# Exploring a minibinder interface on a flavodoxin-like domain

The target is a eukaryotic flavodoxin-like domain-containing protein: MTISKVVIIHGGELAKDVAEQVVAQRPAKNDLVIEVRCASERPSTLLHYGEDTVLCFIMQTVENAAPTEPGGTCVRFFQRKTHPTDLLHFAYTVLGLGDSNLLLDRQTTTAKDCNQVAQALDARLAALGGRRWYPLVLADERTGLEEVEPWIQGFWATFL

The starting design is an 83-residue minibinder: GARRRVEVTAGGRTFTFDVDDEDEAEIDIRVSDAEAQRALTIELLAEARAAFGPDYLVFAFVRQDGDDYVLQVQARRREERRQ

Folding the sequences together gives this model.
């Protein structure tokens, strides 16, 4: 198996900042082509990536379990019911960025409870034939996104 | 130079965010204790968000640097409804 490209896709303003941190921490001896894209940029063009590419989706969940606007554009594209189950040929991973401070009725503190968008996208990409490259990780703004740094390190380690 | 200053009290300490001419501010705080760092992160983020108001995106990153934790808190004006 040979991966030659990593495409980092950000769904939200905070997700863009995290995407920049992912790029900044790539290993110096990494020969991969790195692309960074906003999730709203013509999501259908993502279908052109093949088995040599890992798509890294960094997706925010905001108020009312909703995506950001660019995240929503991307998720709605993949959620179209007309897609066949063998649509995707790329590998993928999803990093979720949620905020448990936005939960209205209690201070449930797990990142799972504030990351519905990332969880839905991860499941949908698998259902469309995508190959999960790295486990789903969910981060919480309330505790300073502490899950992100270990995720970045673990993600890049898969290419060594 | 700072265009304005925002002062925030958290964990019994006062933190100053110097907002620059691009409407951005950032501070780094080093804490040696994991539980103290987590408590400070929660309190400081909440207080900074209250102080900056809803027009600002305020977020924190925590990373480990040797035996210490570095809490980076950033604030910047939200872009118009493009999110």
């Amino acid at each position: 198996m040979t991966i030659s490209k990593v495409v980092i896709i950000h769904g939200g303003e905070l997700a863009k900042d995290v995407a920049e941190q992912v790029v900044a921490q790539r290993p110096a001896k990494n020969d991969l082509v790195i692309e960074v894209r906003c999730a709203s940029e013509r999501p259908s063009t993502l279908l052109h990536y093949g088995e040599d590419t890992v798509l890294c989706f960094i997706m925010q969940t905001v108020e009312n379990a909703a995506p950001t606007e660019p995240g929503g554009t991307c998720v709605r594209f993949f959620q179209r019911k007309t897609h066949p189950t063998d649509l995707l040929h790329f590998a993928y991973t999803v990093l979720g960025l949620g905020d448990s401070n936005l939960l209205l009725d209690r201070q449930t503190t797990t990142a799972k409870d504030c990351n519905q968008v990332a969880q839905a996208l991860d499941a949908r990409l698998a259902a469309l034939g995508g190959r999960r490259w790295y486990p789903l990780v969910l981060a919480d703004e309330r505790t300073g996104l502490e899950e992100v740094e270990p995720w970045i390190q673990g993600f890049w380690a898969t290419f060594l | 130079g700072a265009r304005r200053r925002v002062e925030v009290t958290a964990g019994g300490r006062t933190f100053t965010f110097d907002v620059d001419d691009e409407d951005e501010a950032e501070i780094d705080i080093r804490v040696s204790d994991a539980e103290a760092q987590r408590a400070l992160t929660i309190e400081l983020l909440a207080e900074a968000r209250a102080a900056f108001g809803p027009d600002y995106l305020v977020f924190a990153f925590v990373r480990q640097d040797g035996d210490d934790y570095v809490l980076q808190v950033q604030a910047r004006r939200r872009e118009e409804r493009r999110q």

The site is largely acidic. The target presents a helical stretch carrying Glu13, Leu14 and Asp17, and a loop from Glu141 to Glu146 with Asp99 nearby. The binder meets it mainly with its first helix and its fourth and fifth strands. All structures and binding outcomes here are computed, not measured. Every substitution is in the binder.

## 1. Alanine 46 to glutamate

Ala46, on the binder's helix, makes no steady target contact. In the glutamate variant, predicted binding is far weaker than in the starting design. No reliable pose emerges, perhaps because an acidic site repels the added carboxylate.

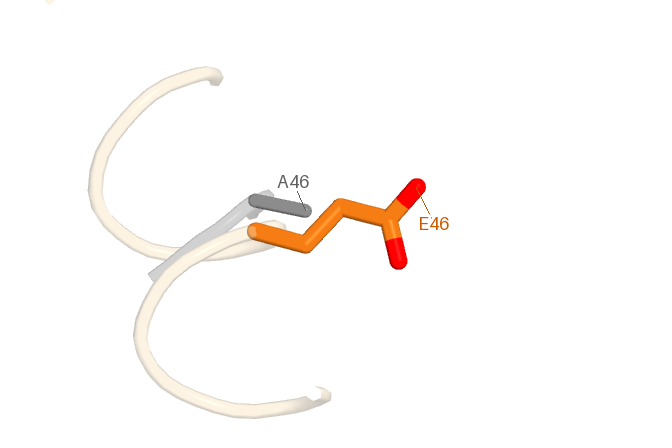
Alanine 46 to glutamate, old side chain gray and new orange; target residues, otherwise blue, are too distant to draw. The close-ups each come from a single predicted structure, whose polar contacts are dashed; a bond that most other predictions lack is treated as absent in the text.

## 2. Arginine 38 to serine

From the same helix, Arg38 forms a salt bridge with the target's Glu146. Serine is predicted to hinder binding severely. The binder has no convincing placement, probably because serine lacks arginine's reach and charge.

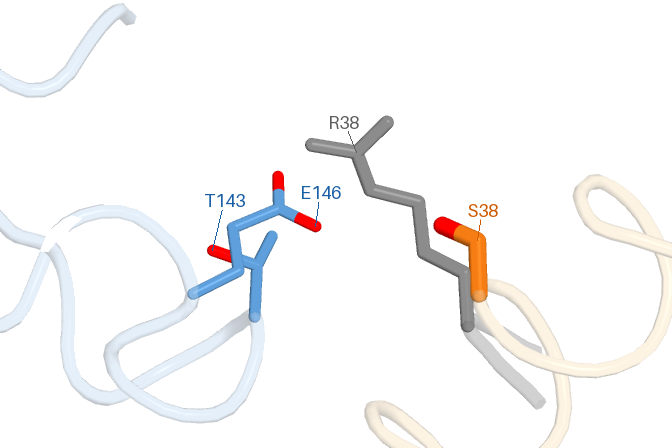
Arginine 38 to serine, with target Thr143 and Glu146.

## 3. Valine 62 to alanine

Val62, on the fourth strand, rests against the target's Gly144, and their backbones hydrogen-bond. With alanine, the modelled binder holds on far more loosely. Its pose is uncertain. Alanine can make the same backbone bond, so I suspect lost packing or a less stable strand.

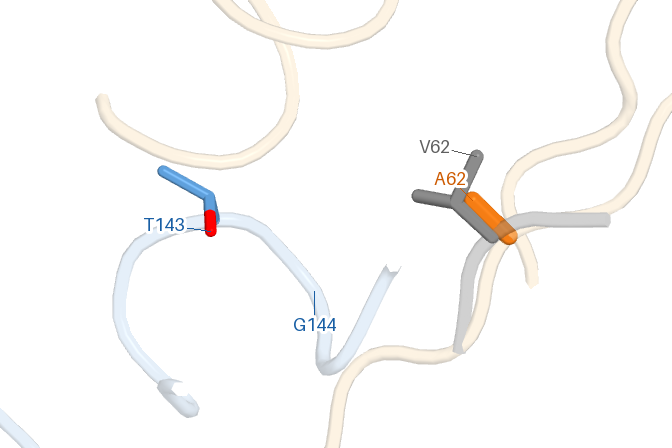
Valine 62 to alanine, overlaid on the earlier pose, with target Thr143 and Gly144.

## 4. Arginine 78 to valine

Arg78, in a binder loop, just grazes the target's Glu13. For the valine variant, predicted affinity declines. Valine grazes it too, and binder Leu57 gains packing against target Glu13 and Leu14, but binder Glu79 loses its backbone hydrogen bond to Glu13. That loss, or the missing positive charge, may be responsible.

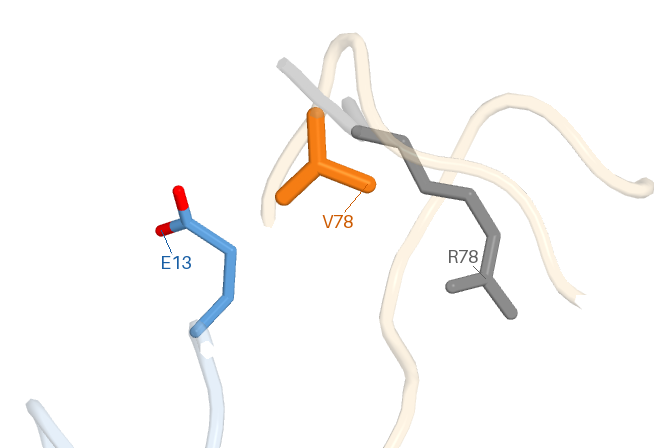
Arginine 78 to valine, with target Glu13.

## 5. Leucine 45 to tryptophan

Leu45, on the helix, lightly brushes the target's Glu141 and Arg142. I'd call tryptophan a heavy loser for predicted binding. No dependable complex appears; the indole may be too large to fit.

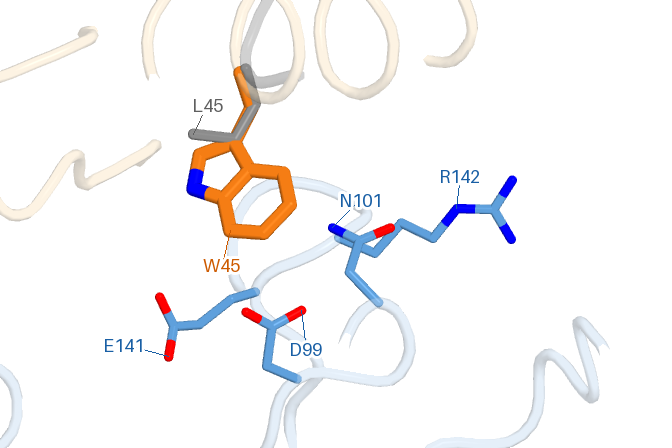
Leucine 45 to tryptophan, overlaid on the earlier pose, with target Asp99, Asn101, Glu141 and Arg142.

## 6. Glutamine 37 to arginine

Gln37, also on the helix, has no lasting target contact. In the arginine variant, computed binding is stronger, making this the best design so far. Arginine forms a salt bridge with the target's Glu146 and hydrogen-bonds to its Thr143 backbone, likely anchoring the helix. Binder Leu57, Phe61 and Val62 also gain packing against target Glu13, Val148 and Glu146, respectively.

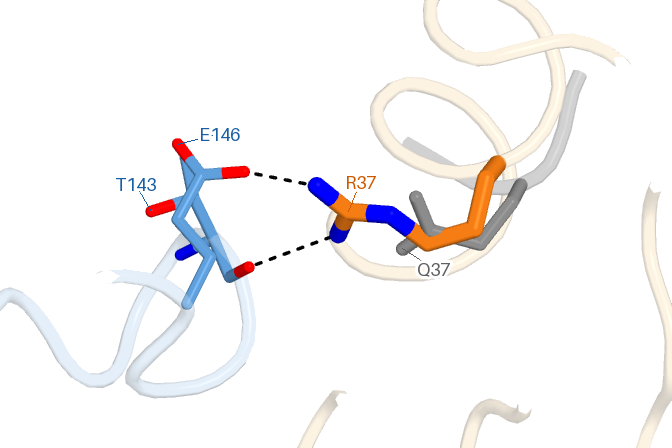
Glutamine 37 to arginine, with target Thr143 and Glu146.

## 7. Alanine 60 to arginine

Ala60, on the fourth strand, skims the target's Gly144 and Leu145. Arginine is predicted to hinder binding greatly relative to the Arg37 design. The pose becomes doubtful, suggesting too little room beside the target's loop, however suitable the charge.

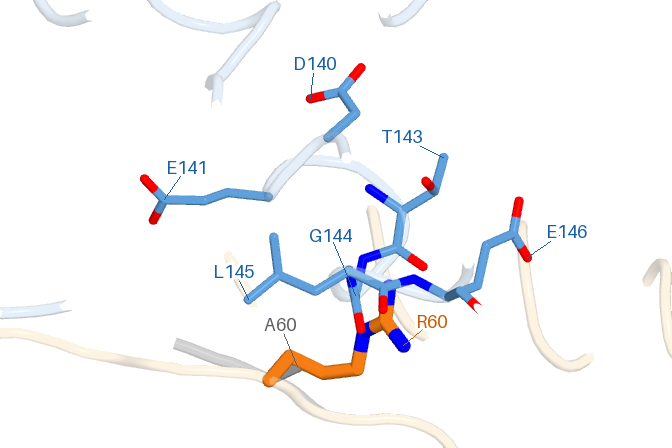
Alanine 60 to arginine, overlaid on the earlier pose, with target residues including Gly144 and Leu145.

## 8. Leucine 45 to phenylalanine

Binder Leu45 makes only glancing contact with the target's Glu141 and Arg142. With phenylalanine, the binder is expected to hold on much more loosely. As with tryptophan, no clear pose results, so aromatic bulk seems unwelcome here.

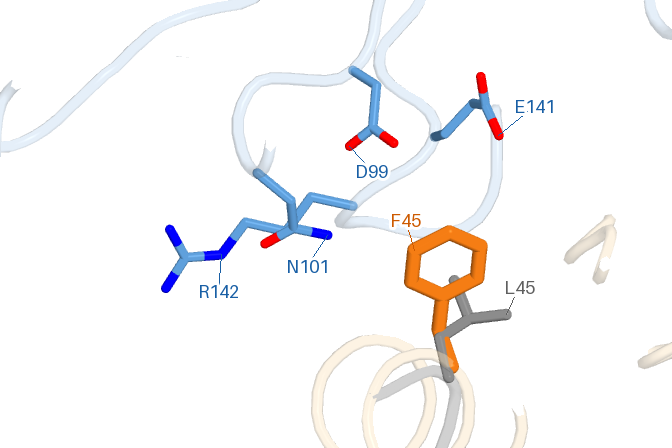
Leucine 45 to phenylalanine, overlaid on the earlier pose, with target Asp99, Asn101, Glu141 and Arg142.

## 9. Arginine 78 to lysine

The binder's Arg78 only just reaches the target's Glu13. For the lysine variant, computed affinity declines. Lysine keeps that faint contact, while binder Leu57 loses its packing against Glu13. Since lysine and valine both fall short, charge alone seems insufficient; arginine may help position the loop.

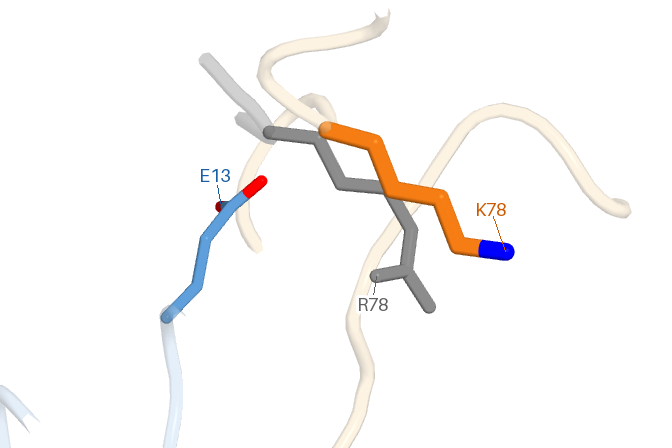
Arginine 78 to lysine, with target Glu13.

## 10. Arginine 38 to asparagine

In the best design so far, Arg38 lies against the target's Thr143. I'd call asparagine a predicted loser by a wide margin. The binder cannot be placed reliably, as with serine, suggesting that short, neutral side chains cannot span this gap.

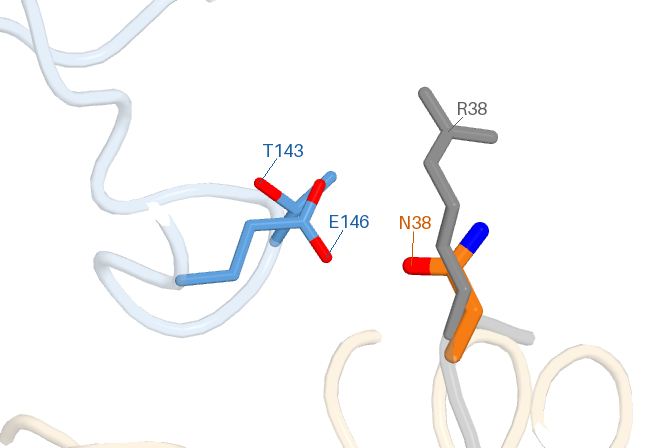
Arginine 38 to asparagine, with target Thr143 and Glu146.

## 11. Arginine 76 to tyrosine

Arg76, on the fifth strand, forms salt bridges with the target's Glu13 and Asp17. In the tyrosine variant, modelled binding is far weaker. No trustworthy pose remains, presumably because a neutral ring cannot balance those carboxylates.

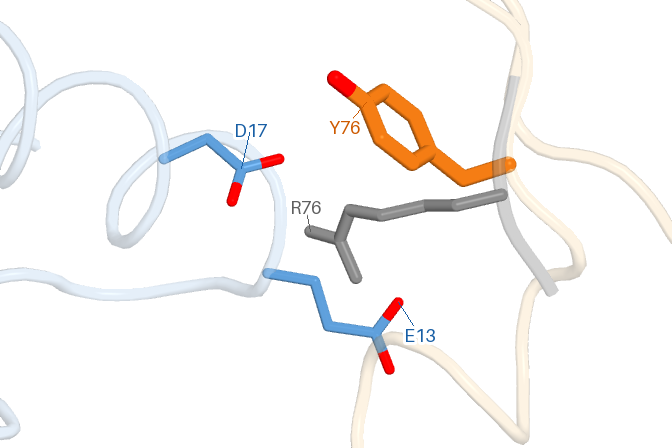
Arginine 76 to tyrosine, with target Glu13 and Asp17.

## 12. Phenylalanine 61 to serine

Phe61, on the fourth strand, sits against the target's Val148. Serine sharply hinders predicted binding. The complex is poorly defined, probably because a small hydroxyl group cannot replace the ring's hydrophobic packing.

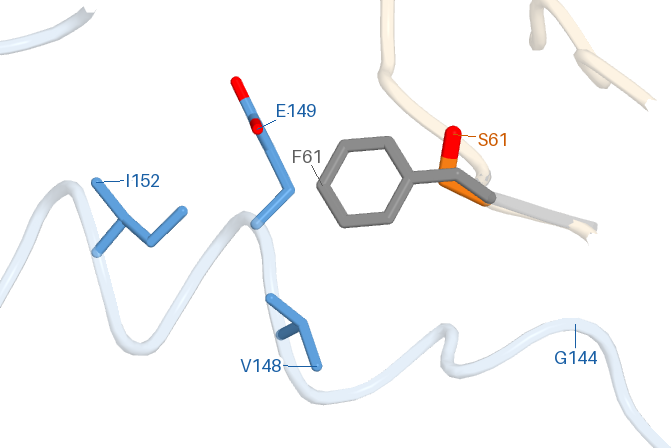
Phenylalanine 61 to serine, overlaid on the earlier pose, with target Gly144, Val148, Glu149 and Ile152.

## 13. Glutamine 74 to arginine

Gln74, on the fifth strand, has no consistent partner on the target. With arginine, the modelled binder holds on more tightly, and the substitution joins Arg37 in the best design so far. Arginine merely brushes the target's Asp17 and Gln21, so contacts explain little; longer-range attraction to the acidic surface is plausible.

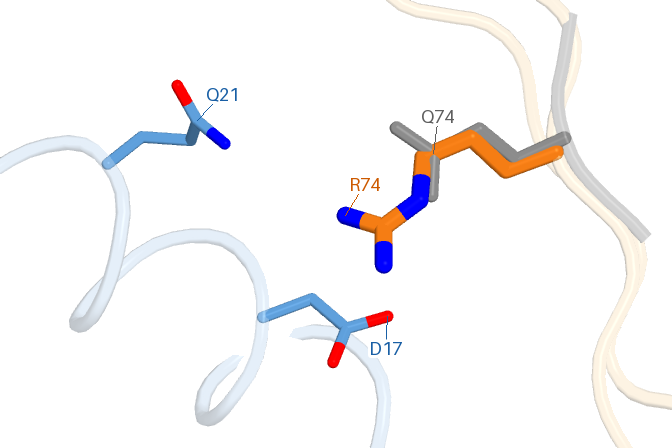
Glutamine 74 to arginine, with target Asp17 and Gln21.

## 14. Arginine 37 to glutamine

Binder Arg37 engages the target's Glu146 and Thr143 backbone. On reverting to glutamine, predicted affinity declines. Both interactions vanish, suggesting that they still matter with Arg74 in the binder.

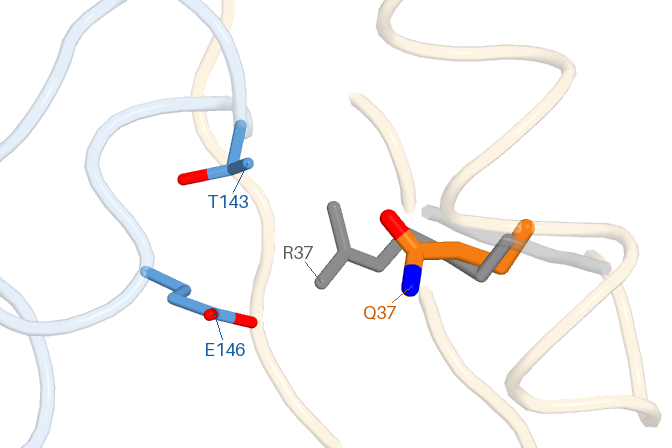
Arginine 37 to glutamine, with target Thr143 and Glu146.

## 15. Alanine 60 to glutamine

Binder Ala60 scarcely meets the target's Gly144 and Leu145. I'd call glutamine a major loser for computed binding. It packs against Gly144, but binder Glu80 loses its backbone hydrogen bond and packing with target Glu13. As with arginine, extra bulk may displace the binder.

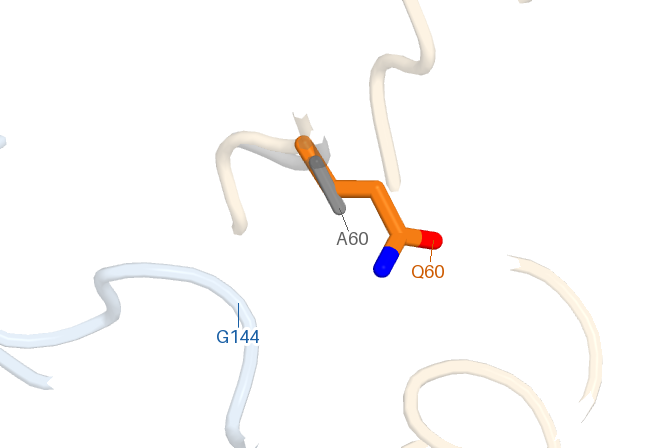
Alanine 60 to glutamine, with target Gly144.

## 16. Leucine 57 to asparagine

Leu57, on the fourth strand, nestles against the target's Glu13 and Leu14. In the asparagine variant, predicted binding is far weaker. Asparagine hydrogen-bonds to Glu13, but the packing goes, and binder Arg76 and Glu80 lose their hydrogen bonds to that residue. The new polar contact apparently cannot replace a nonpolar fit.

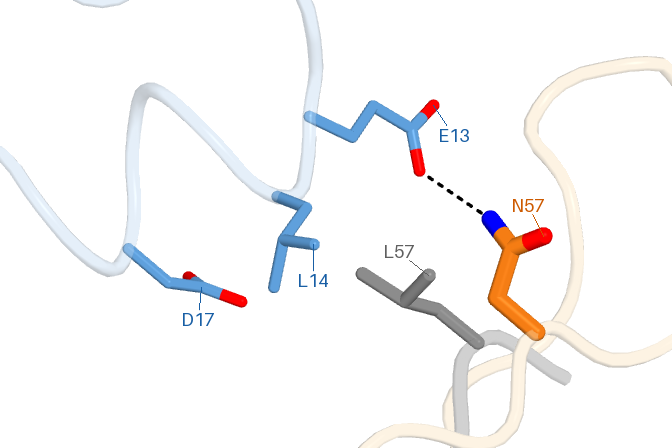
Leucine 57 to asparagine, with target Glu13, Leu14 and Asp17.

## 17. Glutamine 64 to arginine

Gln64, further along that strand, makes no persistent target contact. Arginine is roughly neutral for predicted binding and is not kept. It finds no partner either, which may explain the result, although binder Glu80 loses its backbone hydrogen bond and packing with target Glu13.

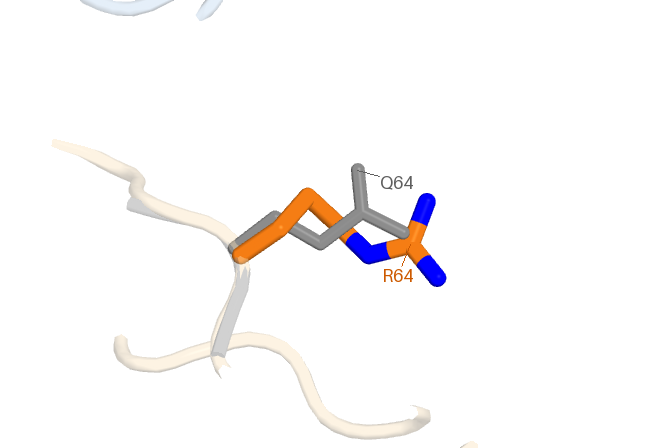
Glutamine 64 to arginine, with no target residue near enough to draw.

## 18. Arginine 37 to serine

Binder Arg37 pairs with the target's Glu146 and hydrogen-bonds to its Thr143 backbone. With serine, the binder is expected to hold on more loosely than the best design so far. Serine makes no steady contact, and binder Val62 loses its packing against Glu146. Like glutamine, serine probably lacks the necessary charge and reach.

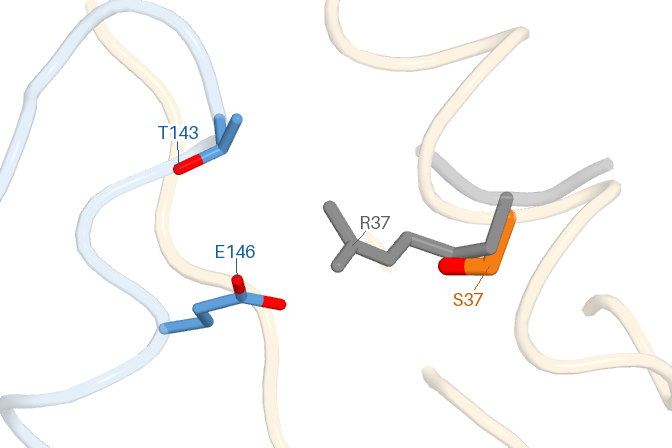
Arginine 37 to serine, with target Thr143 and Glu146.

## What this target wants from a binder

The best design overall carries glutamine 37 to arginine and glutamine 74 to arginine. It has a confidently modelled interface and is predicted to bind far better than the starting design.

Its sequence is: GARRRVEVTAGGRTFTFDVDDEDEAEIDIRVSDAEARRALTIELLAEARAAFGPDYLVFAFVRQDGDDYVLQVRARRREERRQ

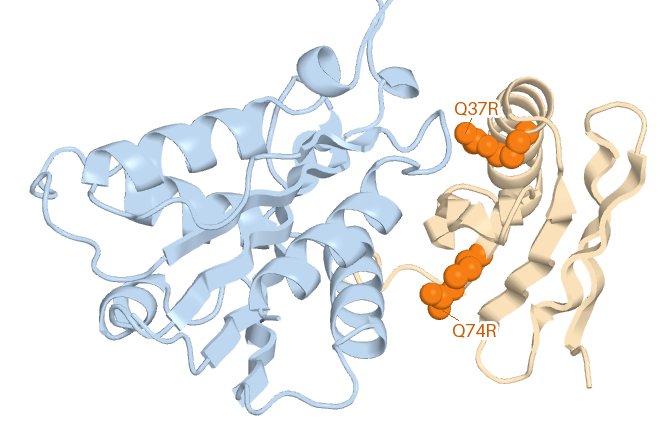
The final complex, target pale blue and binder pale orange, with the substituted side chains as orange spheres.

The predictions favor arginines that face the target's carboxylates: binder positions 37 and 38 at Glu146, 76 at Glu13 and Asp17, and 74 near Asp17. Placement matters, since arginine adds nothing at 64 and is very costly at 60. The binder's Arg49 also pairs with target Asp99 and Glu141, while its Thr41 and Ile42 rest on the target's loop, though none of these three is varied.

Along the binder's fourth strand, they favor hydrophobic side chains: Leu57 and the untested Phe59 against target Leu14, Phe61 against target Val148, and Val62 against target Gly144, where the backbones also pair.

Marginal contacts are not free to change: the predictions prefer the binder's Leu45, Ala60 and Arg78 to every replacement tried. They argue against aromatics at 45, long side chains at 60, glutamate at 46, and small or polar substitutes for the strand's hydrophobic contacts.